# Designing a nanobody against UPF0102 protein CGSHiGG_01960

The target is UPF0102 protein CGSHiGG_01960 from *Haemophilus influenzae*.

Target sequence: MFSLKRQQGASFEHQARLFLESKGLTFIAANQNFKCGELDLIMNDKETIVFVEVRQRSHSAYGSAIESVDWRKQQKWLDAANLWLAKQNMSLEDANCRFDLIAFGKTPQDIQWIPNFLD

Starting nanobody, numbered sequentially along the chain: EVQLVESGGGLVRAGGSLRLSCAASLRTSSLRINAMGWFRQDPGKEREFVAAIIWRGGITSYPDSVKGRFTISKDNARNAVYLQMNNLKPEDTAVYYCAVATLDRRTWRLHEYWGQGTQVTVSS

Structure prediction before any mutation:
């Protein structure tokens, strides 16, 4: 039996995938887990590997500022991306890749896509 | 490498307003601002998140304790952020710290830098 919170998170990640597919991107992988961090969604945009962070803006309601301070968590995400690329015999330095952010509001229809948000 | 200059603190009565300012000076050309924000700290406690803005795209984030009363904004040309604080309460009394997260595009390492803090005091 799945928790409500886990089911809700999977729904937003699936919605982000569908949204990006509607923009012409193709799916590579989701929910890649490493000791150092996690990758929510990995897409392909022609010859570019796109690492996608999927975020819901309302999560700060549970009191901890840690999830609201995204820049401190982003290093874990970059490290996980580098490990995933290493499995493909690549690195952040030499791969053709980018980092995108998808942020949902209260509903899946309230969506904001920021391509290349680490650029 | 990065210096932060904060201003705008002071003493104000409950219900009043203050506007904090923070400007970042980047000394290395490989650095990019990733995000800027504000934290506050009571003596003897851990720093508390107050507001943040993601530099690209301008997405803002606030905890429930300040949502609707505080607004963060940015000025790209000045590498600066502002915190408009309205309807101030005595529990908002704290030292307010500006912070910046930078990405070094040469190394793919994030670094954070902190201002020296500015005192905000809200009297009843």

All structures and binding effects described here are computed, and none is measured.

## N34E

The first candidate swaps N34, in the nanobody's CDR1, for glutamate. The asparagine hydrogen-bonds to the target's Q74.

This candidate ranks far worse than the starting design, which remains the reference, the best design so far. The complex cannot be modelled with confidence, so there are no new contacts to inspect. A longer, negatively charged side chain may be hard to accommodate where a neutral amide sat.

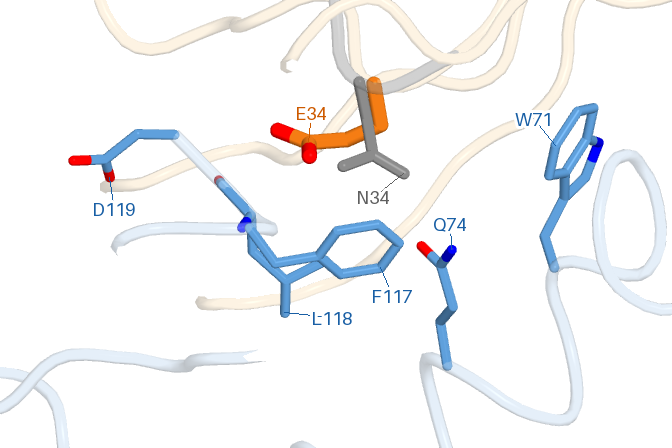
N34E near target W71, Q74 and L118, with the old side chain in gray, the new one in orange and target residues in blue. Only one of the repeated predictions is pictured each time, with dashes for its possible hydrogen bonds; the description keeps to bonds found in a majority of the models.

## A101V

In CDR3, A101 rests against the target's W71. Valine adds two methyl groups.

Predicted binding is improved, and A101V joins the reference. The valine still meets W71 and probably fills the space beside its ring more snugly. Elsewhere, the nanobody's I54 gains contact with target F117, while its F49 loses target V69.

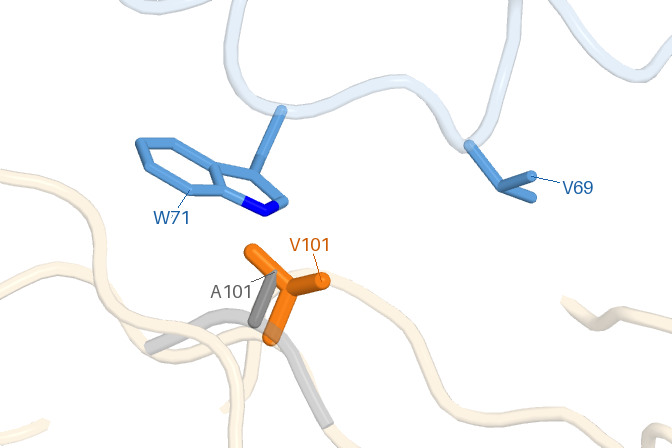
A101V beside target V69 and W71.

## R109N

CDR3's R109 lies against target Q75 and forms a salt bridge with target D79. Here it becomes asparagine.

The candidate is predicted to bind worse and is dropped. N109 only grazes Q75, and the salt bridge is gone. Arginine's reach and positive charge both plausibly matter, though this change cannot separate them.

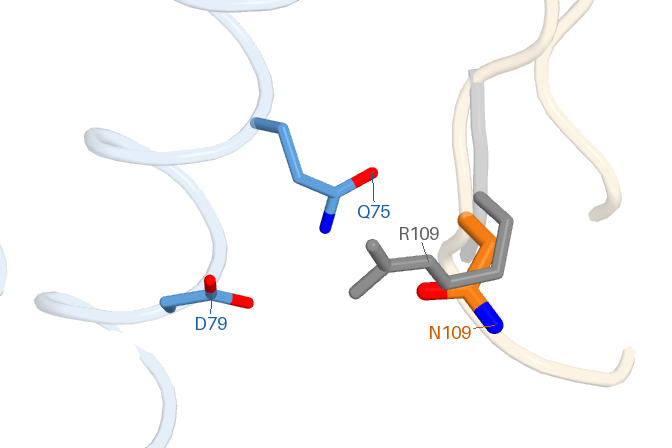
R109N with target Q75 and D79.

## V101M

Position 101 now trades its valine, which sits against target W71, for a longer, flexible methionine.

The result ranks worse, so valine stays. Methionine also contacts W71, but the nanobody's I54 loses target F117. With valine ahead of both alanine and methionine, the site seems to suit a compact, branched side chain.

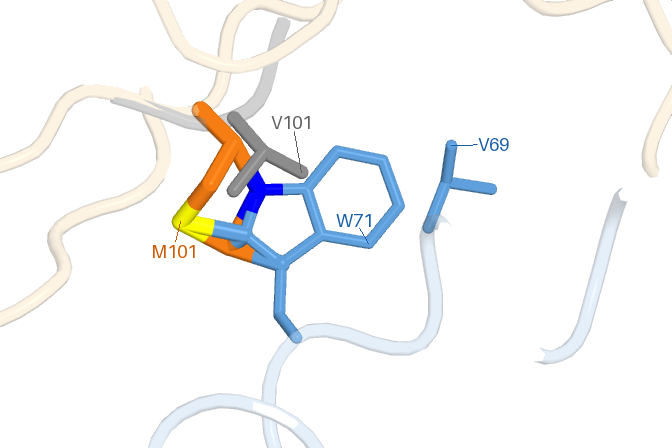
V101M next to target V69 and W71.

## N34S

Serine takes the place of N34, the nanobody's hydrogen-bonding partner for target Q74.

Predicted binding is unchanged, and the reference keeps asparagine. S34 gives up Q74 but touches target L118 and hydrogen-bonds to its backbone. One polar contact apparently stands in for another, suggesting that glutamate's problem was its charge or length more than any loss of Q74.

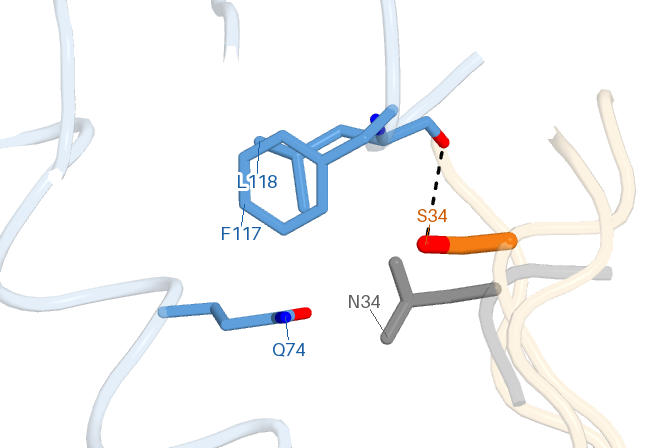
N34S among target Q74, F117 and L118.

## L103I

L103 in CDR3 leans on L118, near the target's C-terminus. Isoleucine is the same size but branches closer to the backbone.

The two versions rank about equally, and leucine is retained. I103 keeps the L118 contact, although the nanobody's L110 loses target L78. Either hydrophobic shape seems adequate here.

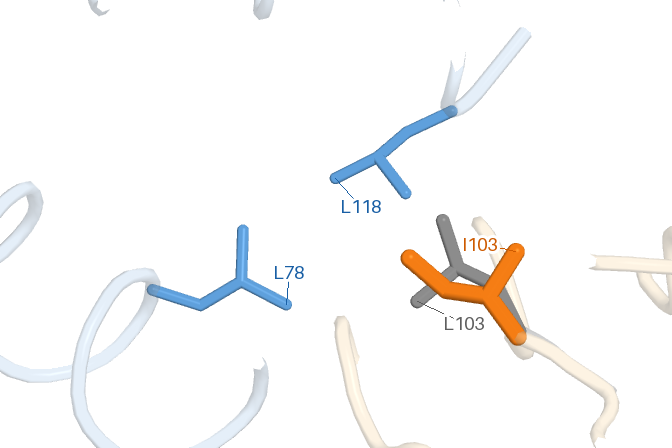
L103I with target L78 and L118.

## R106M

This change replaces CDR3's R106, which only brushes target E93, with uncharged methionine.

It makes no appreciable difference to predicted binding and is not kept. Methionine's contact with E93 is just as faint. Unlike R109, this arginine had no salt bridge with the target to lose, which likely makes its charge dispensable.

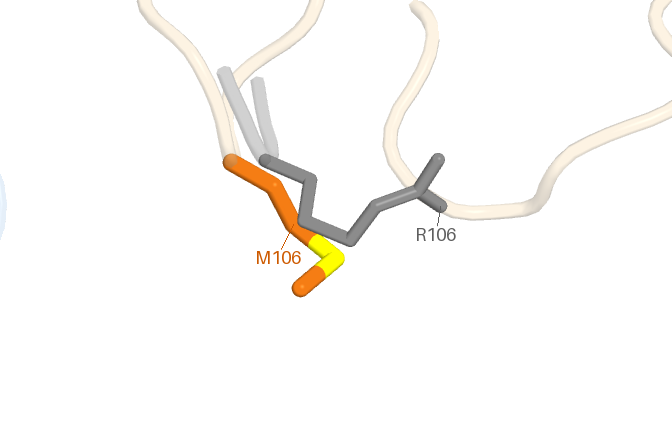
R106M, with no target residue close enough to be drawn.

## S61Y

In CDR2, S61 hydrogen-bonds to target S68. The candidate puts a much larger tyrosine there.

It ranks level with the reference, so serine stays. Y61 lies against S68 and hydrogen-bonds to target R55, while the nanobody's I54 loses target F117. The gains and losses may simply cancel.

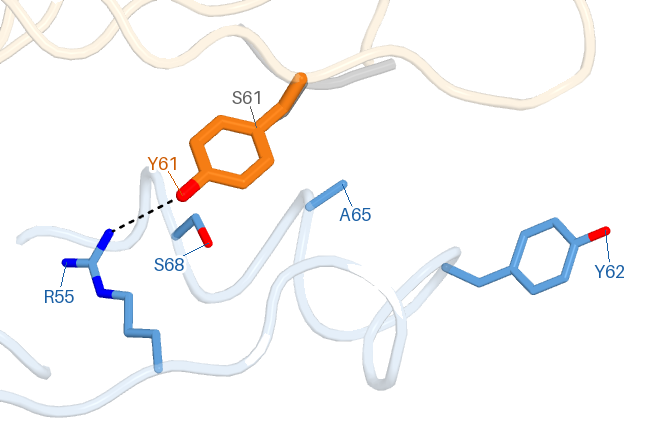
S61Y near target R55, Y62, A65 and S68.

## I54Q

CDR2's I54 makes a hydrophobic contact with target F117. Glutamine brings a longer side chain with a polar tip.

I54Q is predicted to boost binding and is carried forward alongside A101V. Q54 still rests on F117. Meanwhile, the nanobody's N34 adds a hydrogen bond to the backbone of target L118, and its I59 loses target Q112. Glutamine may help the target's C-terminal tail settle against the nanobody, but its own contacts do not explain the gain.

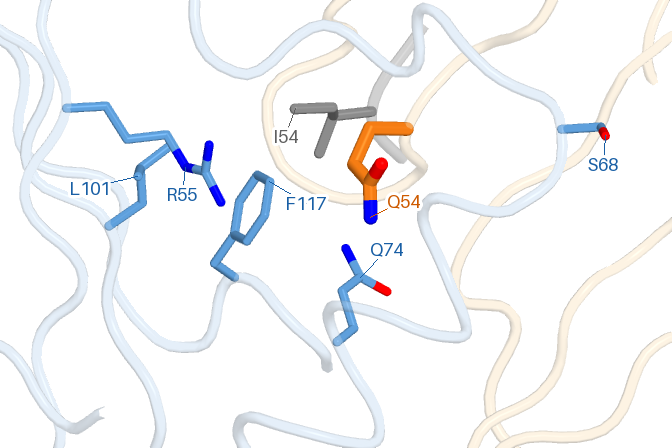
I54Q with target R55, S68, Q74, L101 and F117.

## W108F

In the current reference, CDR3's W108 nestles against target L78, L92, E93 and F99. It also hydrogen-bonds to the backbone of target L92 and, through its own backbone, to target Q75. Phenylalanine offers a smaller ring with no hydrogen-bond donor.

Predicted binding holds steady, and tryptophan remains in place. F108 keeps the Q75 bond and still touches L92 and E93, but loses L78, F99 and the bond to L92. A smaller aromatic ring is apparently enough.

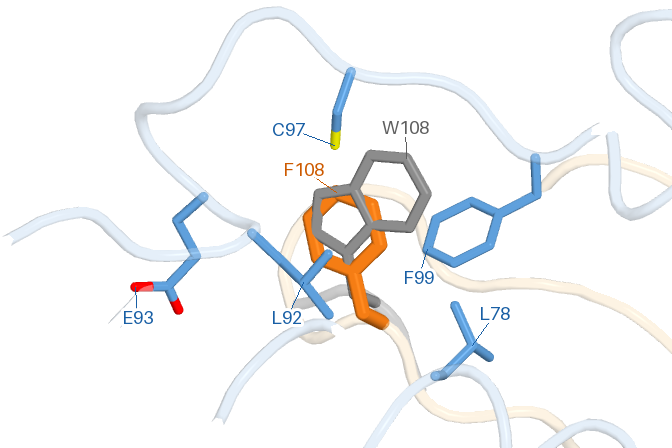
W108F among target L78, L92, E93, C97 and F99.

## W108I

The same tryptophan, with its broad hold on the patch around target L92, now becomes isoleucine.

This change is predicted to diminish binding sharply and is discarded. I108 touches only L78 and L92, and the backbone bond to Q75, which phenylalanine preserved, disappears. The nanobody's L103 also loses target L118. Hydrophobicity alone seems insufficient: a flat ring may be what seats this part of CDR3.

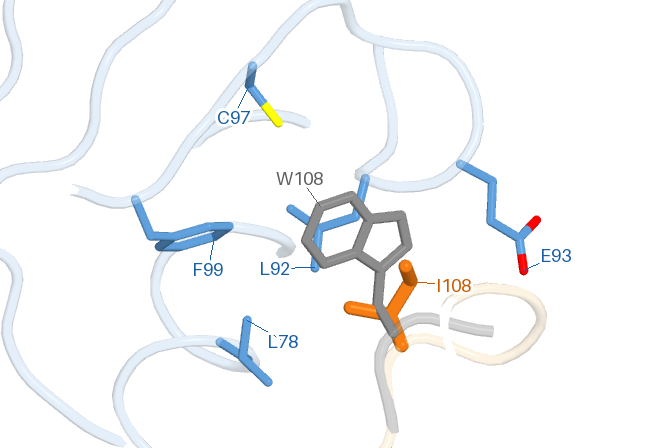
W108I with target L78, L92, E93, C97 and F99.

## A52L

A52, in CDR2, has no consistent contact with the target. Leucine extends its reach.

The candidate ranks about the same, leaving the reference as it is. L52 just skims target S68 and V69, and the nanobody's L110 loses target W71. There seems to be room for the extra bulk but little for it to grip.

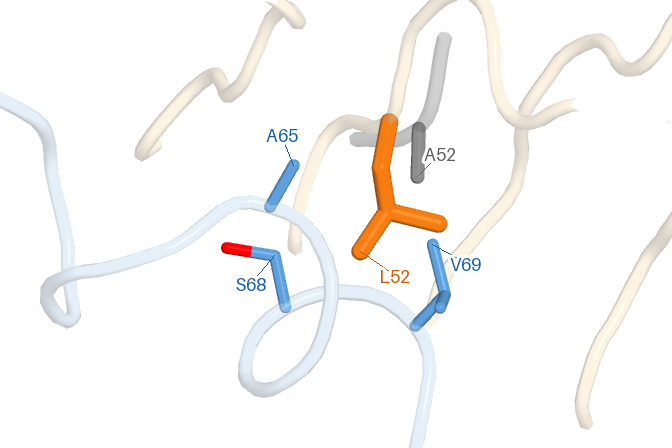
A52L near target A65, S68 and V69.

## L110I

CDR3's L110 lies along a target helix, touching W71, Q74, Q75 and L78, with its backbone hydrogen-bonded to Q75. The candidate substitutes isoleucine.

Predicted binding is reduced, so leucine stays. I110 keeps the backbone bond and its other partners but no longer packs against Q75. The nanobody's R56 also loses a hydrogen bond to the backbone of target N116. Branching close to the backbone probably fits this helical surface less well.

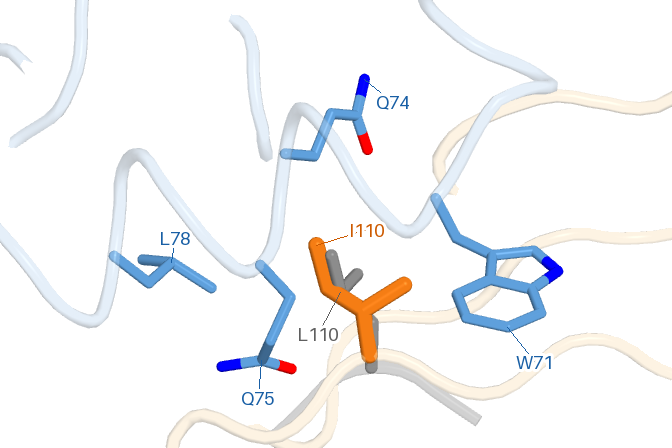
L110I against target W71, Q74, Q75 and L78.

## L110M

Next, unbranched methionine replaces L110 against the same stretch of target helix, from W71 to L78.

This one ranks alongside the reference and is not adopted. M110 reproduces all of leucine's contacts, including the packing against Q75. That supports the idea that isoleucine's branch point caused its trouble.

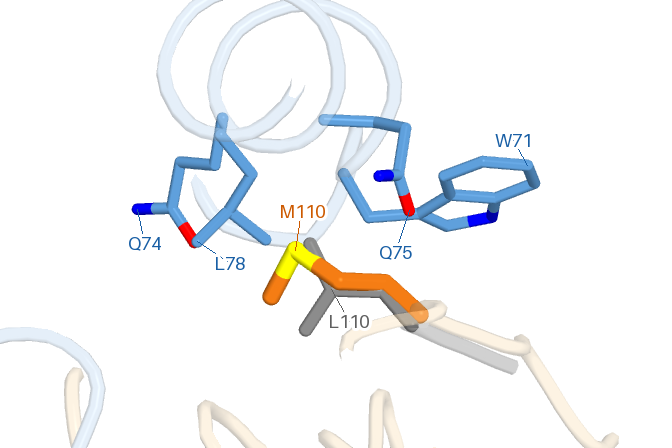
L110M against target W71, Q74, Q75 and L78.

## S61R

In the current reference, the nanobody's S61 makes only glancing contact with target S64, A65 and I66. It is changed to arginine.

Predicted binding is essentially unchanged, and serine is kept. R61 lies against target Y62 and S68, while the nanobody's R56 loses its bond to the backbone of target N116. Since tyrosine was also neutral, position 61 looks permissive. The result also suggests that losing the R56 bond does not by itself explain L110I.

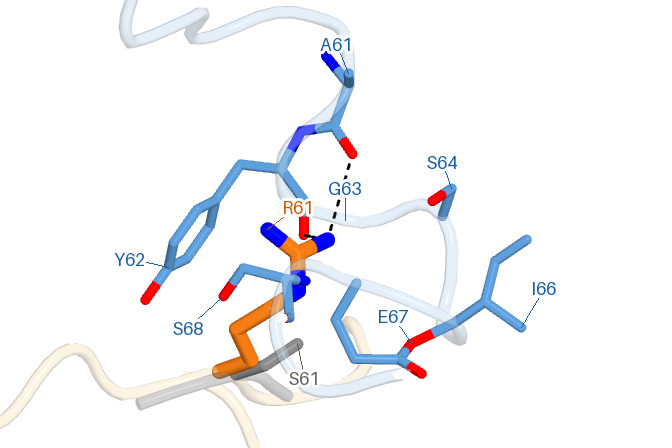
S61R beside target Y62, S64, I66 and S68.

## L103T

The nanobody's L103, which packs against target L118, becomes a smaller, polar threonine.

The candidate is predicted to bind worse and is set aside. T103 hydrogen-bonds to the backbone of L118 in place of packing against it, and the nanobody's N34 loses its own bond to that backbone. Isoleucine was tolerated, so the likely cost is lost hydrophobic surface rather than branching.

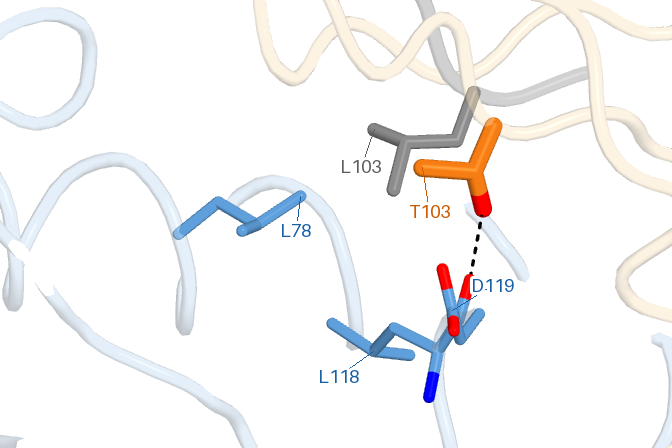
L103T with target L78, L118 and D119.

## The final design

The best design carries A101V/I54Q. It ranks far better than the starting nanobody, and its predicted interface is of moderate confidence.

Final sequence: EVQLVESGGGLVRAGGSLRLSCAASLRTSSLRINAMGWFRQDPGKEREFVAAIQWRGGITSYPDSVKGRFTISKDNARNAVYLQMNNLKPEDTAVYYCAVVTLDRRTWRLHEYWGQGTQVTVSS

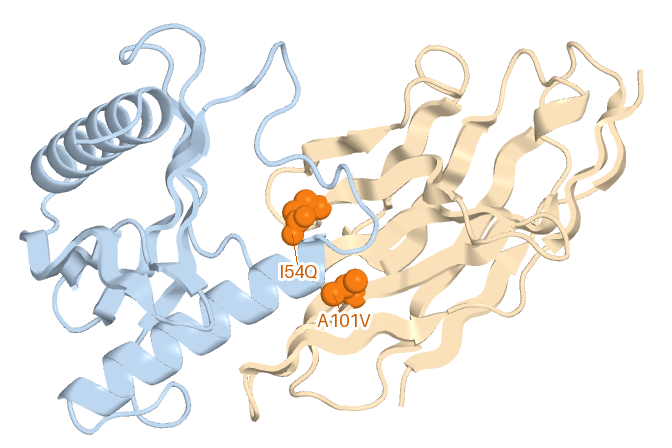
The final complex, with the target in pale blue, the nanobody in pale orange and the side chains that differ from the start as orange spheres.

## What this target wants

The predictions favor a CDR3 fitted closely to the target helix spanning W71 to D79. That means compact valine at nanobody position 101 against W71, leucine or methionine at 110 along the helix, and arginine at 109 to pair with D79. Position 108 calls for an aromatic ring, tryptophan or phenylalanine, on the patch around target L92.

At the target's C-terminal tail, the models prefer leucine or isoleucine at nanobody position 103 against L118, glutamine over isoleucine at 54 beside F117, and a small, neutral, polar residue at 34. Nanobody positions 52, 61 and 106 accept the changes tried without predicted benefit.

The predictions argue most strongly against glutamate at 34 and isoleucine at 108. They also disfavor methionine at 101, threonine at 103, asparagine at 109 and isoleucine at 110.